Scientist: A histidine on one of the target's strands lies close to a run of exposed phenylalanines, a polar foothold beside an oily surface. The target is an archaeal DUF192 domain-containing protein, and the binder is a nanobody, with each chain numbered sequentially.

Target: MIKNKTTNQLITTKVIRAKSFWRQGLGLMFHKRNNLIMHFKQTKTISLHNFFVFYPLEIIILNKYREVIEINPAFKPFTFYTAKNKGSYCIELGTIDATNKVSIGDVLEF

Starting nanobody: QVQLQESGGGLVQAGGSLRLSCAASEHISDTYLLGWFRQAPGKEREFVAAISLAVRRTYYADSVKGRFTISRDNAKRTQYLQMSSLKPEDTAVYYCAAIKSPGGHSIEDLKAYWGQGTQVTVSS

The two are predicted to dock like this:
């Protein structure tokens, strides 16, 4: 579950830790829309590819305090995205209209 | 290390057809996404088509959908791009690719093998 703590608004009820998802080999064949959380032990510039997901993703970058620092509302298949700000979490949303529920500076709960 | 070699490029009239081939130097596992990309002069490399070996699903860029077909012959370790109804805007260097990402969507997890490219020129 991902909730916007600042606005008290539910974003999604279902989310998968990306590490667990990819361990099962399921990430090679994204036929269904999924919501994923990536956690990076060190705050870093986050660079992504979208080569195994056949639909656009909505991307939320968060700092170590789970504060929203960057939003990409349309990460197209077969492209790259590099965040402008260093972050500690990346949320990849396959559901429609999820990023319209967040603003820069909001704190998320997950 | 996997080596990829494209062939079948050349000069063709608009409305014509070409078949590109990409041979792999060794067996490529089902965990790879096989694809074709292209790059016109002064432009970024763009996606054309992909096939998943695991479920035999195909994907196409909107600009080529209905005109191009990707396929794979596993016994020959060769993937193909059948191009039909070619247009001058299809002129580019075409690259084949074998791509996997066992750790996720982070760039650090991406392993990609690229061919050297084959030129396709479509004249009007």
């Amino acid at each position: 579950m991902i909730k916007n703590k600042t606005t008290n608004q539910l974003i999604t009820t279902k989310v998968i830790r990306a590490k667990s998802f990819w361990r099962q080999g399921l990430g090679l064949m994204f036929h269904k829309r999924n919501n994923l959380i990536m956690h990076f032990k060190q705050t870093k510039t986050i660079s992504l590819h979208n080569f195994f997901v056949f639909y656009p993703l909505e991307i939320i970058i968060l700092n170590k305090y789970r504060e929203v620092i960057e939003i990409n509302p349309a990460f197209k298949p077969f492209t790259f995205y590099t965040a402008k700000n260093k972050g500690s979490y990346c949320i990849e949303l396959g559901t429609i209209d999820a990023t319209n529920k967040v603003s820069i500076g909001d704190v998320l709960e997950f | 290390q996997v080596q990829l070699q494209e062939s079948g490029g050349g000069l063709v009239q608009a409305g014509g057809s070409l078949r590109l081939s990409c041979a792999a130097s060794e067996h490529i596992s089902d965990t790879y996404l096989l694809g074709w990309f292209r790059q016109a002069p002064g432009k970024e490399r763009e996606f054309v088509a992909a096939i998943s070996l695991a479920v035999r699903r195909t994907y196409y860029a909107d600009s080529v959908k209905g005109r191009f077909t990707i396929s794979r012959d596993n016994a020959k370790r060769t993937q193909y791009l059948q191009m039909s109804s070619l247009k001058p805007e299809d002129t580019a260097v075409y690259y084949c690719a074998a791509i996997k990402s066992p750790g996720g969507h982070s760039i650090e997890d991406l392993k990609a093998y690229w061919g050297q490219g084959t030129q396709v020129t479509v004249s009007s």

How do they meet?

Colleague: The nanobody's CDR3 runs along the target strand bearing that histidine, H49, while CDR1, CDR2 and the framework cover target residues including F52, F54 and F78. All structures here are computed, and every verdict rests on prediction rather than on a measured affinity. Each candidate is compared with the incumbent, the best design so far.

Scientist: What happens with A50V in the binder's CDR2 and G104V in CDR3?

Colleague: The pair is expected to hurt. In the incumbent, A50 rests against target F78, and the backbone of G104 hydrogen-bonds to target H49. The candidate has no reliable pose, so its contacts are unknown. Either valine might crowd a spot that suits a small residue.

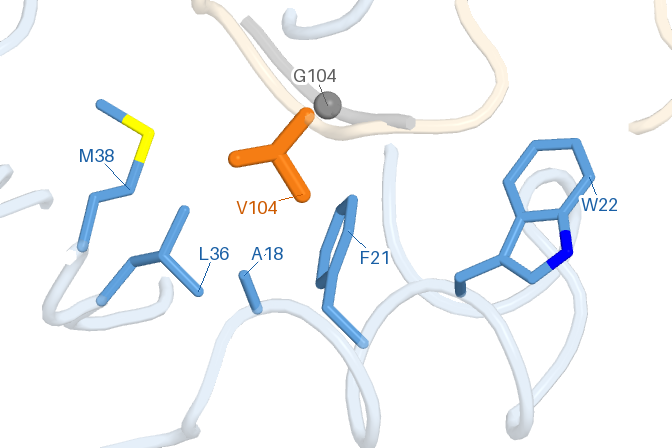
Binder substitution G104V near target F21, W22, L36 and M38, with the old side chain gray, the new one orange and target residues blue. Dashes in these pictures mark polar contacts in a single prediction; a bond that most other predictions lack is treated as absent in the text.

Scientist: And S101D with L110V, both in CDR3?

Colleague: That candidate is predicted to bind far more weakly. Binder S101 hydrogen-bonds to target H49 and touches F52, while binder L110 lies against H49, F51 and F80. No dependable pose emerges afterward. A charge beside an aromatic ring could be costly, as could a shorter hydrophobic side chain, but the two effects aren't separated.

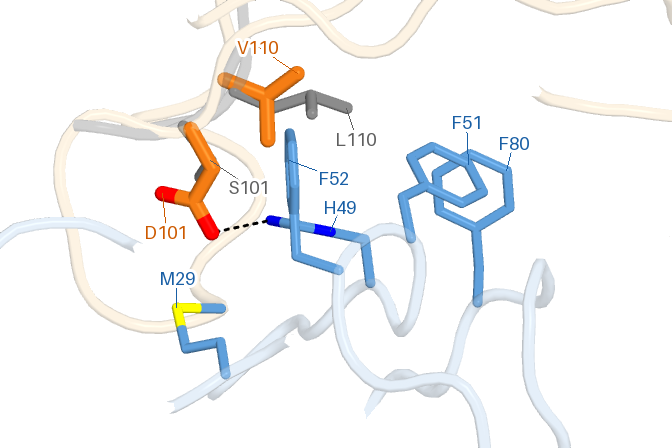
S101D and L110V with target M29, H49, F51, F52 and F80.

Scientist: What about H105R in CDR3?

Colleague: It is expected to enhance affinity, and it enters the incumbent. The histidine touches target W22 and F30 and hydrogen-bonds to E92. Arginine gives up those aromatic contacts but keeps the backbone pairing with target H49, lies against M38, adds hydrogen bonds to N50 and the H49 backbone, and forms a salt bridge with E92. Its reach and positive charge seem well matched to these polar partners.

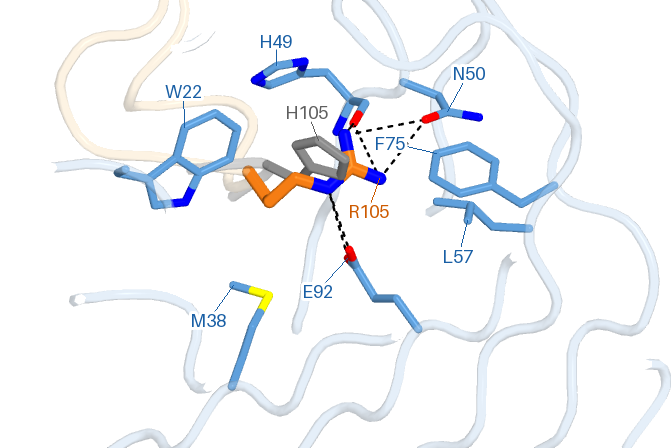
H105R with target W22, M38, H49, N50 and E92.

Scientist: How do S101I, G104I and S106T fare together in CDR3?

Colleague: They are predicted to be very harmful. Binder S101 and G104 both hydrogen-bond to target H49 beforehand, and S106 only grazes the target. The new pose is too uncertain to read. All the replacements branch close to the backbone, which might strain the loop, though none can be singled out.

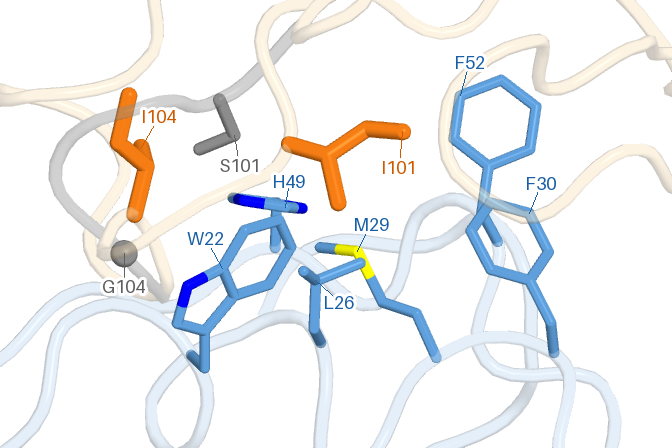
S101I and G104I with target W22, M29, F30, H49 and F52.

Scientist: Suppose L33Y in CDR1 accompanies S106T?

Colleague: Weaker binding is predicted. Binder L33 touches target F51, F52, F54 and F78, whereas tyrosine keeps only F52 and turns toward M29 and F30. Threonine picks up target F40. Binder A50 also loses target F78, and R57 loses F54, so CDR2 may sit less snugly.

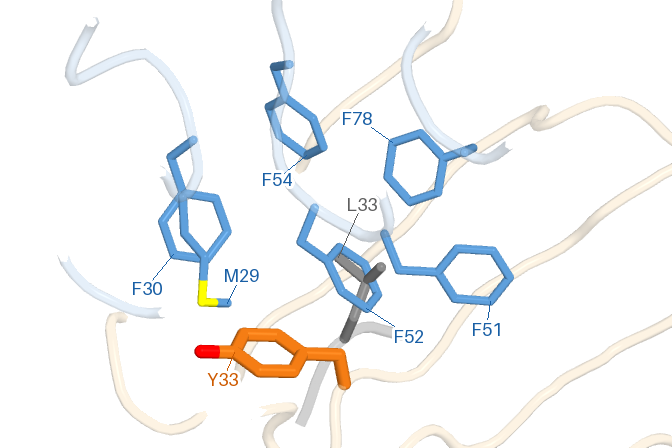
L33Y with target M29, F30, F51, F52, F54 and F78.

Scientist: And L33Y alone?

Colleague: It too is expected to reduce affinity. The tyrosine retains only target F52, while binder R57 loses target F54 and Y59 loses P77 and F78. With these neighbors, the larger ring appears to disrupt packing without finding enough in return.

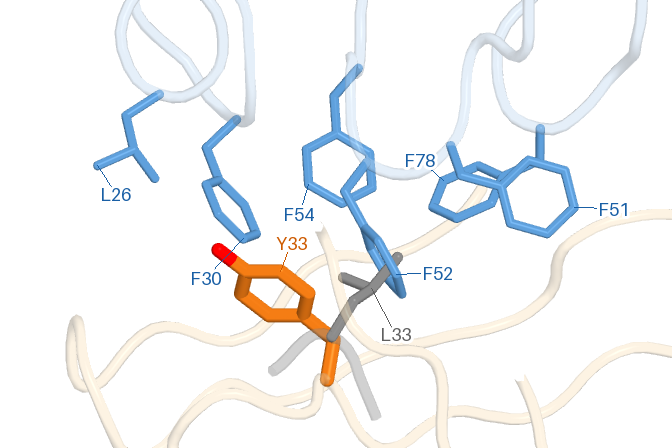
L33Y with target F30, F51, F52, F54 and F78.

Scientist: What does S106T do alone?

Colleague: That substitution is predicted to be harmful as well. Where serine merely brushes the target, threonine settles against F40, but binder L33, R57 and Y59 lose target F51, F54 and P77, respectively. The added methyl group may shift the whole binder. The incumbent keeps L33 and S106.

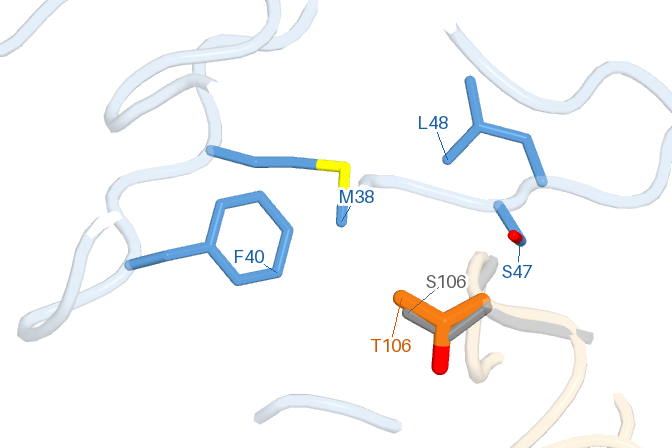
S106T with target M38, F40, S47 and L48.

Scientist: What of P102L, R105H and K111Y, all in CDR3?

Colleague: Together they are expected to hurt badly. Binder positions 102 and 111 have no lasting target contact before or after. Histidine at 105 trades the salt bridge with target E92 for a hydrogen bond and loses N50, and binder S101 stops bonding to H49. Undoing the arginine is a plausible cause, though the others may contribute.

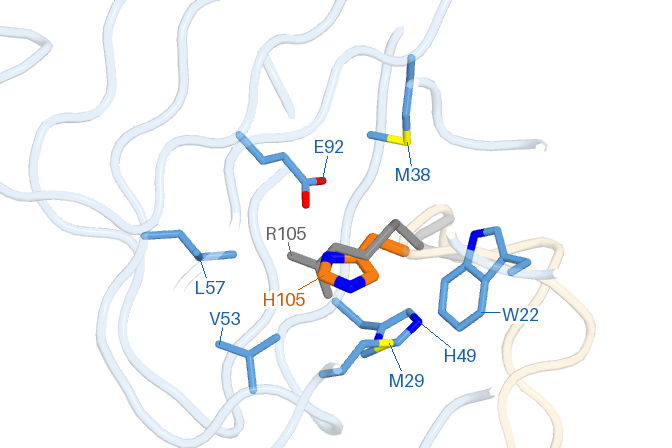
R105H with target W22, M29, H49, V53 and E92.

Scientist: How about I107A, L110I and A112I in the same loop?

Colleague: This candidate is predicted to bind more tightly and becomes the incumbent. Alanine at 107 loses target H49 but keeps the backbone pairing with S47. Isoleucine at 110 adds target F52 to H49, F51 and F80, and isoleucine at 112 reaches F51, which alanine does not. Binder P102 now meets H49 and F52, though S101 loses its hydrogen bond. Better coverage of the aromatic patch may explain the gain, but the credit belongs to the set.

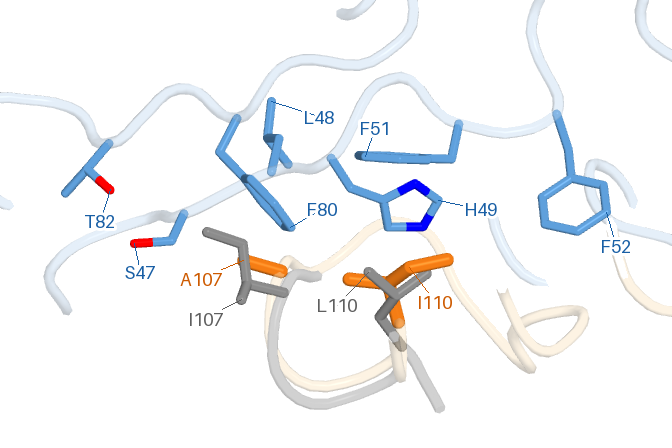
I107A and L110I with target S47, L48, H49, F51, F52 and F80.

Scientist: What does L33A do in CDR1?

Colleague: It is predicted to be harmless, with no real gain, so leucine stays. Alanine keeps target F52 and loses F54. Binder I99 gains target F78, while I110 loses F52. The leucine's extra bulk seems dispensable here.

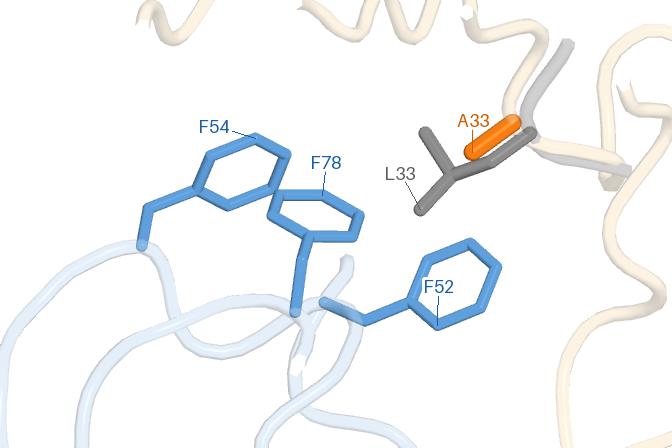
L33A with target F52, F54 and F78.

Scientist: And P102L by itself?

Colleague: That is expected to help, and it is carried forward. Proline touches target H49 and F52, yet leucine has no persistent target contact, and the only gain is binder L33 meeting F51. The contacts don't explain the improvement. Removing proline's backbone constraint may let CDR3 settle differently.

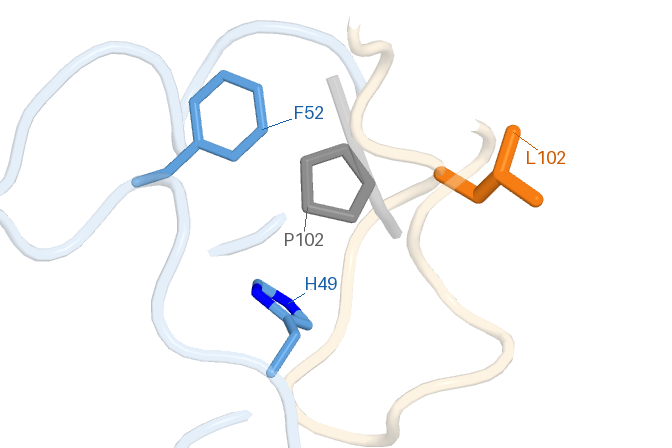
P102L with target H49 and F52.

Scientist: What about I99L, G103R and I110V in CDR3?

Colleague: Lower affinity is predicted, so none is kept. Leucine at 99 holds target F51 but loses F52. Arginine at 103 lies against W22 and L26, where glycine only skims W22. Valine at 110 keeps the isoleucine's partners and adds F80. The lost F52 contact or the reduced flexibility at 103 could be responsible.

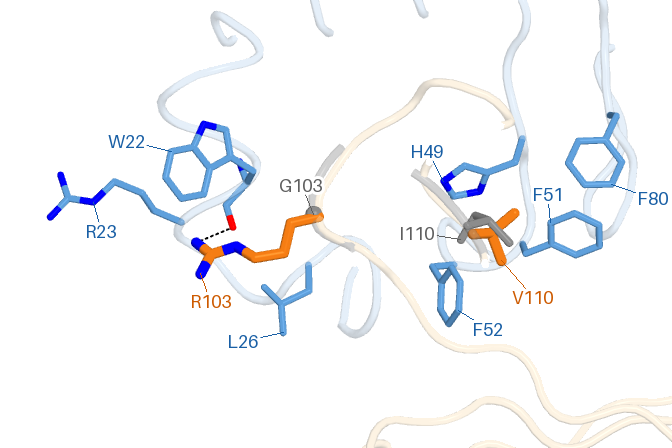
I110V and G103R with target W22, L26, H49, F51, F52 and F80.

Scientist: How does L33Y in CDR1 fare with S101L in CDR3?

Colleague: The pair is predicted to be helpful, and both join the incumbent. Tyrosine exchanges target F51 and F54 for F30 while keeping F52. Leucine at 101 extends serine's contact with F52 to M29 and F30, a hydrophobic surface that should suit it. In the framework, binder F37 gains target F78, and binder E44 forms a salt bridge with target K76, although A50 and Y59 leave F78.

Scientist: Why the difference from L33Y alone?

Colleague: Tyrosine and leucine may work together around target F30 and F52. But CDR3 has also changed since that comparison, and S101L never appears alone, so the cooperation is only an inference.

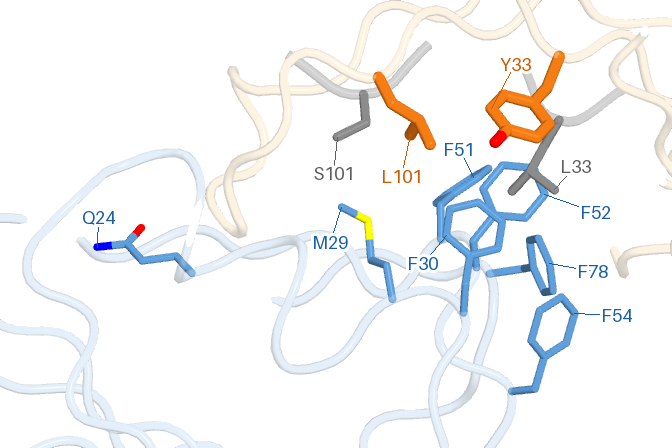
L33Y and S101L with target M29, F30, F51, F52 and F54.

Scientist: What happens with A107S in CDR3?

Colleague: Predicted binding is essentially unchanged, and alanine stays. Serine preserves the backbone pairing with target S47 and the contacts with S47 and F80, adding hydrogen bonds to S47 and the L48 backbone. Those bonds may only repay the cost of taking a hydroxyl out of water.

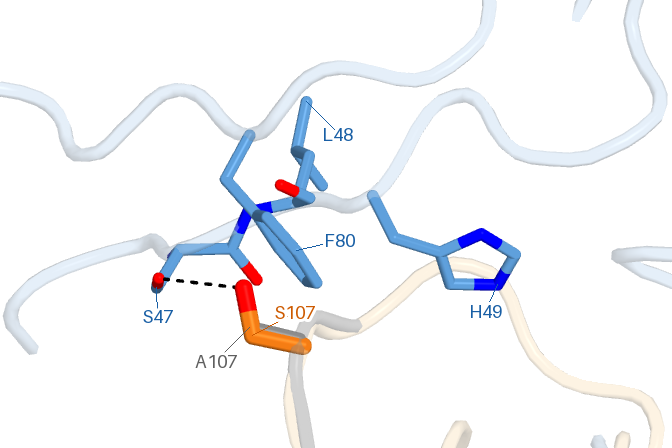
A107S with target S47, L48, H49 and F80.

Scientist: And Y33R in CDR1, with E108W and D109E in CDR3?

Colleague: They are expected to reduce affinity sharply. Arginine still meets target F30 and F52, but brings a charge to that oily surface. Tryptophan at 108 removes the salt bridge with target K44, and glutamate at 109 loses aspartate's contact with F21. The bridge from binder E44 to target K76 also disappears. Any of these could contribute.

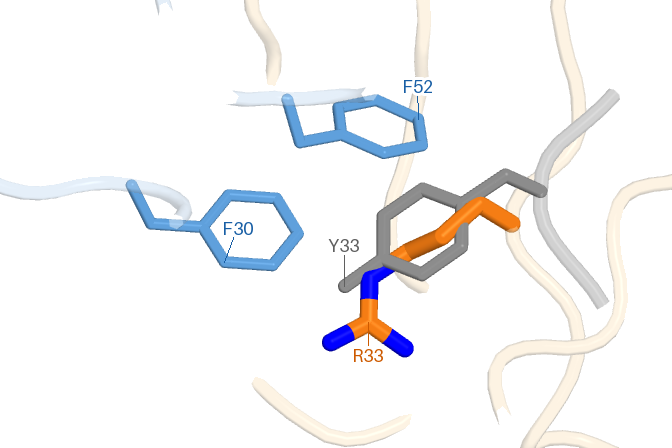
Y33R with target F30 and F52.

Scientist: What about L102Y with R105V?

Colleague: Much weaker binding is predicted. Binder position 102 has little target contact either way. Valine at 105 keeps target M38 and the backbone pairing with H49, but loses the E92 salt bridge, the side-chain hydrogen bonds and the contacts with Q24, G25, L28 and L36. Binder G103 also loses its backbone bond to target G25. Losing arginine is the likelier cause, though it isn't isolated.

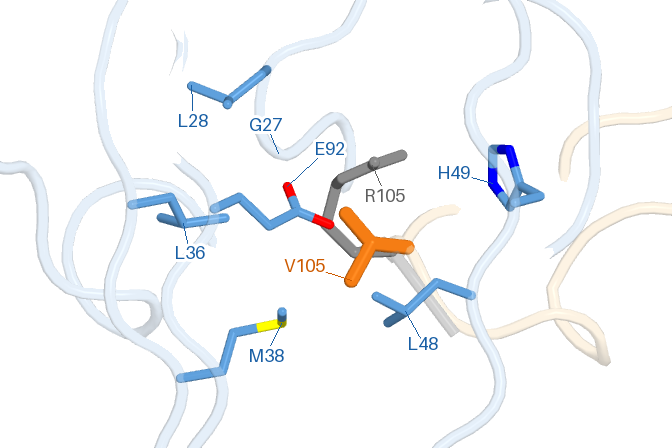
R105V with target L28, L36, M38, H49 and E92.

Scientist: How does A107P fare?

Colleague: It is expected to hurt severely. Proline still touches target S47 and F80 and adds L48, but the backbone hydrogen bond with S47 is gone, as is the bond from binder G103 to target G25. Isoleucine, alanine and serine all pair with S47, so proline's lack of an amide hydrogen is the likely problem.

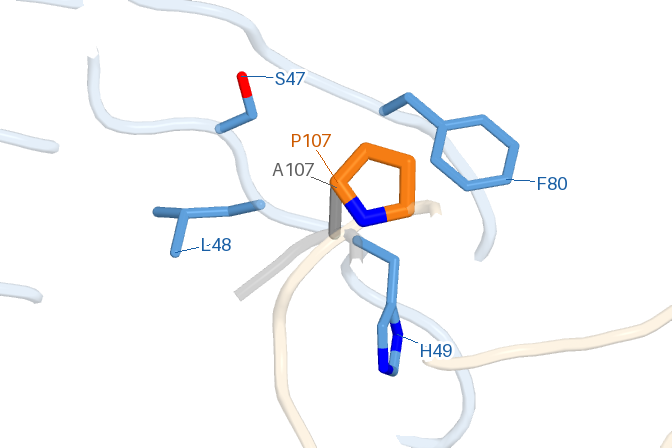
A107P with target S47, L48, H49 and F80.

Scientist: And L102W?

Colleague: It is predicted to be harmless but no better, so leucine remains. Leucine just brushes target F21, and tryptophan does the same with F21 and W22. The larger ring apparently finds little to grip.

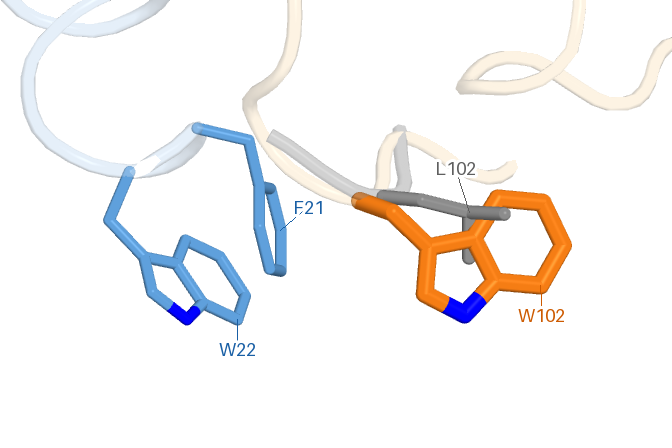
L102W with target F21 and W22.

Scientist: Which design comes out best overall?

Colleague: The incumbent carrying L33Y, S101L, P102L, H105R, I107A, L110I and A112I. It is predicted to bind far more tightly than the starting nanobody, with a confidently modelled interface.

Final nanobody: QVQLQESGGGLVQAGGSLRLSCAASEHISDTYYLGWFRQAPGKEREFVAAISLAVRRTYYADSVKGRFTISRDNAKRTQYLQMSSLKPEDTAVYYCAAIKLLGGRSAEDIKIYWGQGTQVTVSS

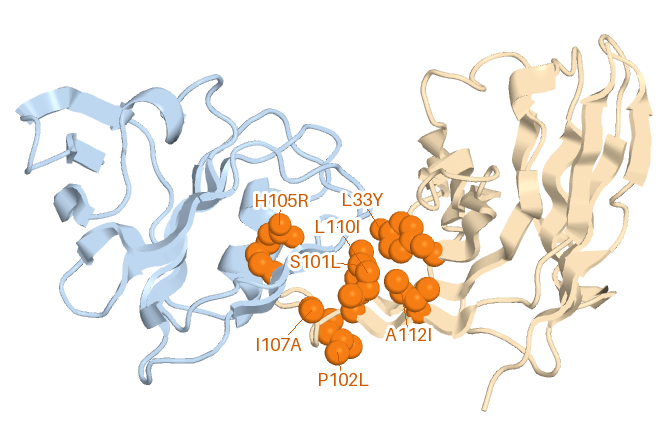
The final complex, with the target pale blue, the binder pale orange and side chains that differ from the start as orange spheres.

Scientist: So what does this target want from a binder?

Colleague: The predictions favor a CDR3 whose backbone pairs with target H49 and S47 through positions 105 and 107. Position 105 does best with arginine, which reaches E92 and N50, and 107 can be as small as alanine or serine. Around that anchor, they favor hydrophobic side chains: I99, I110 and I112 over the target's F51, F52 and F80 patch, Y33 together with L101 at F30 and F52, and framework F37 and F47 at F78. Binder E108 and E44 supply acidic partners for target K44 and K76, while 102 accepts leucine or tryptophan with little contact.

The clearest things to avoid are proline at 107, threonine at 106 and histidine in place of arginine at 105. Candidates that replace glycine at 103 or 104, or put charge at 33 or 101, also fare poorly, though always alongside other substitutions. The predictions favor keeping the backbone pairing and salt bridges intact, and judging each hydrophobic substitution together with its neighbors.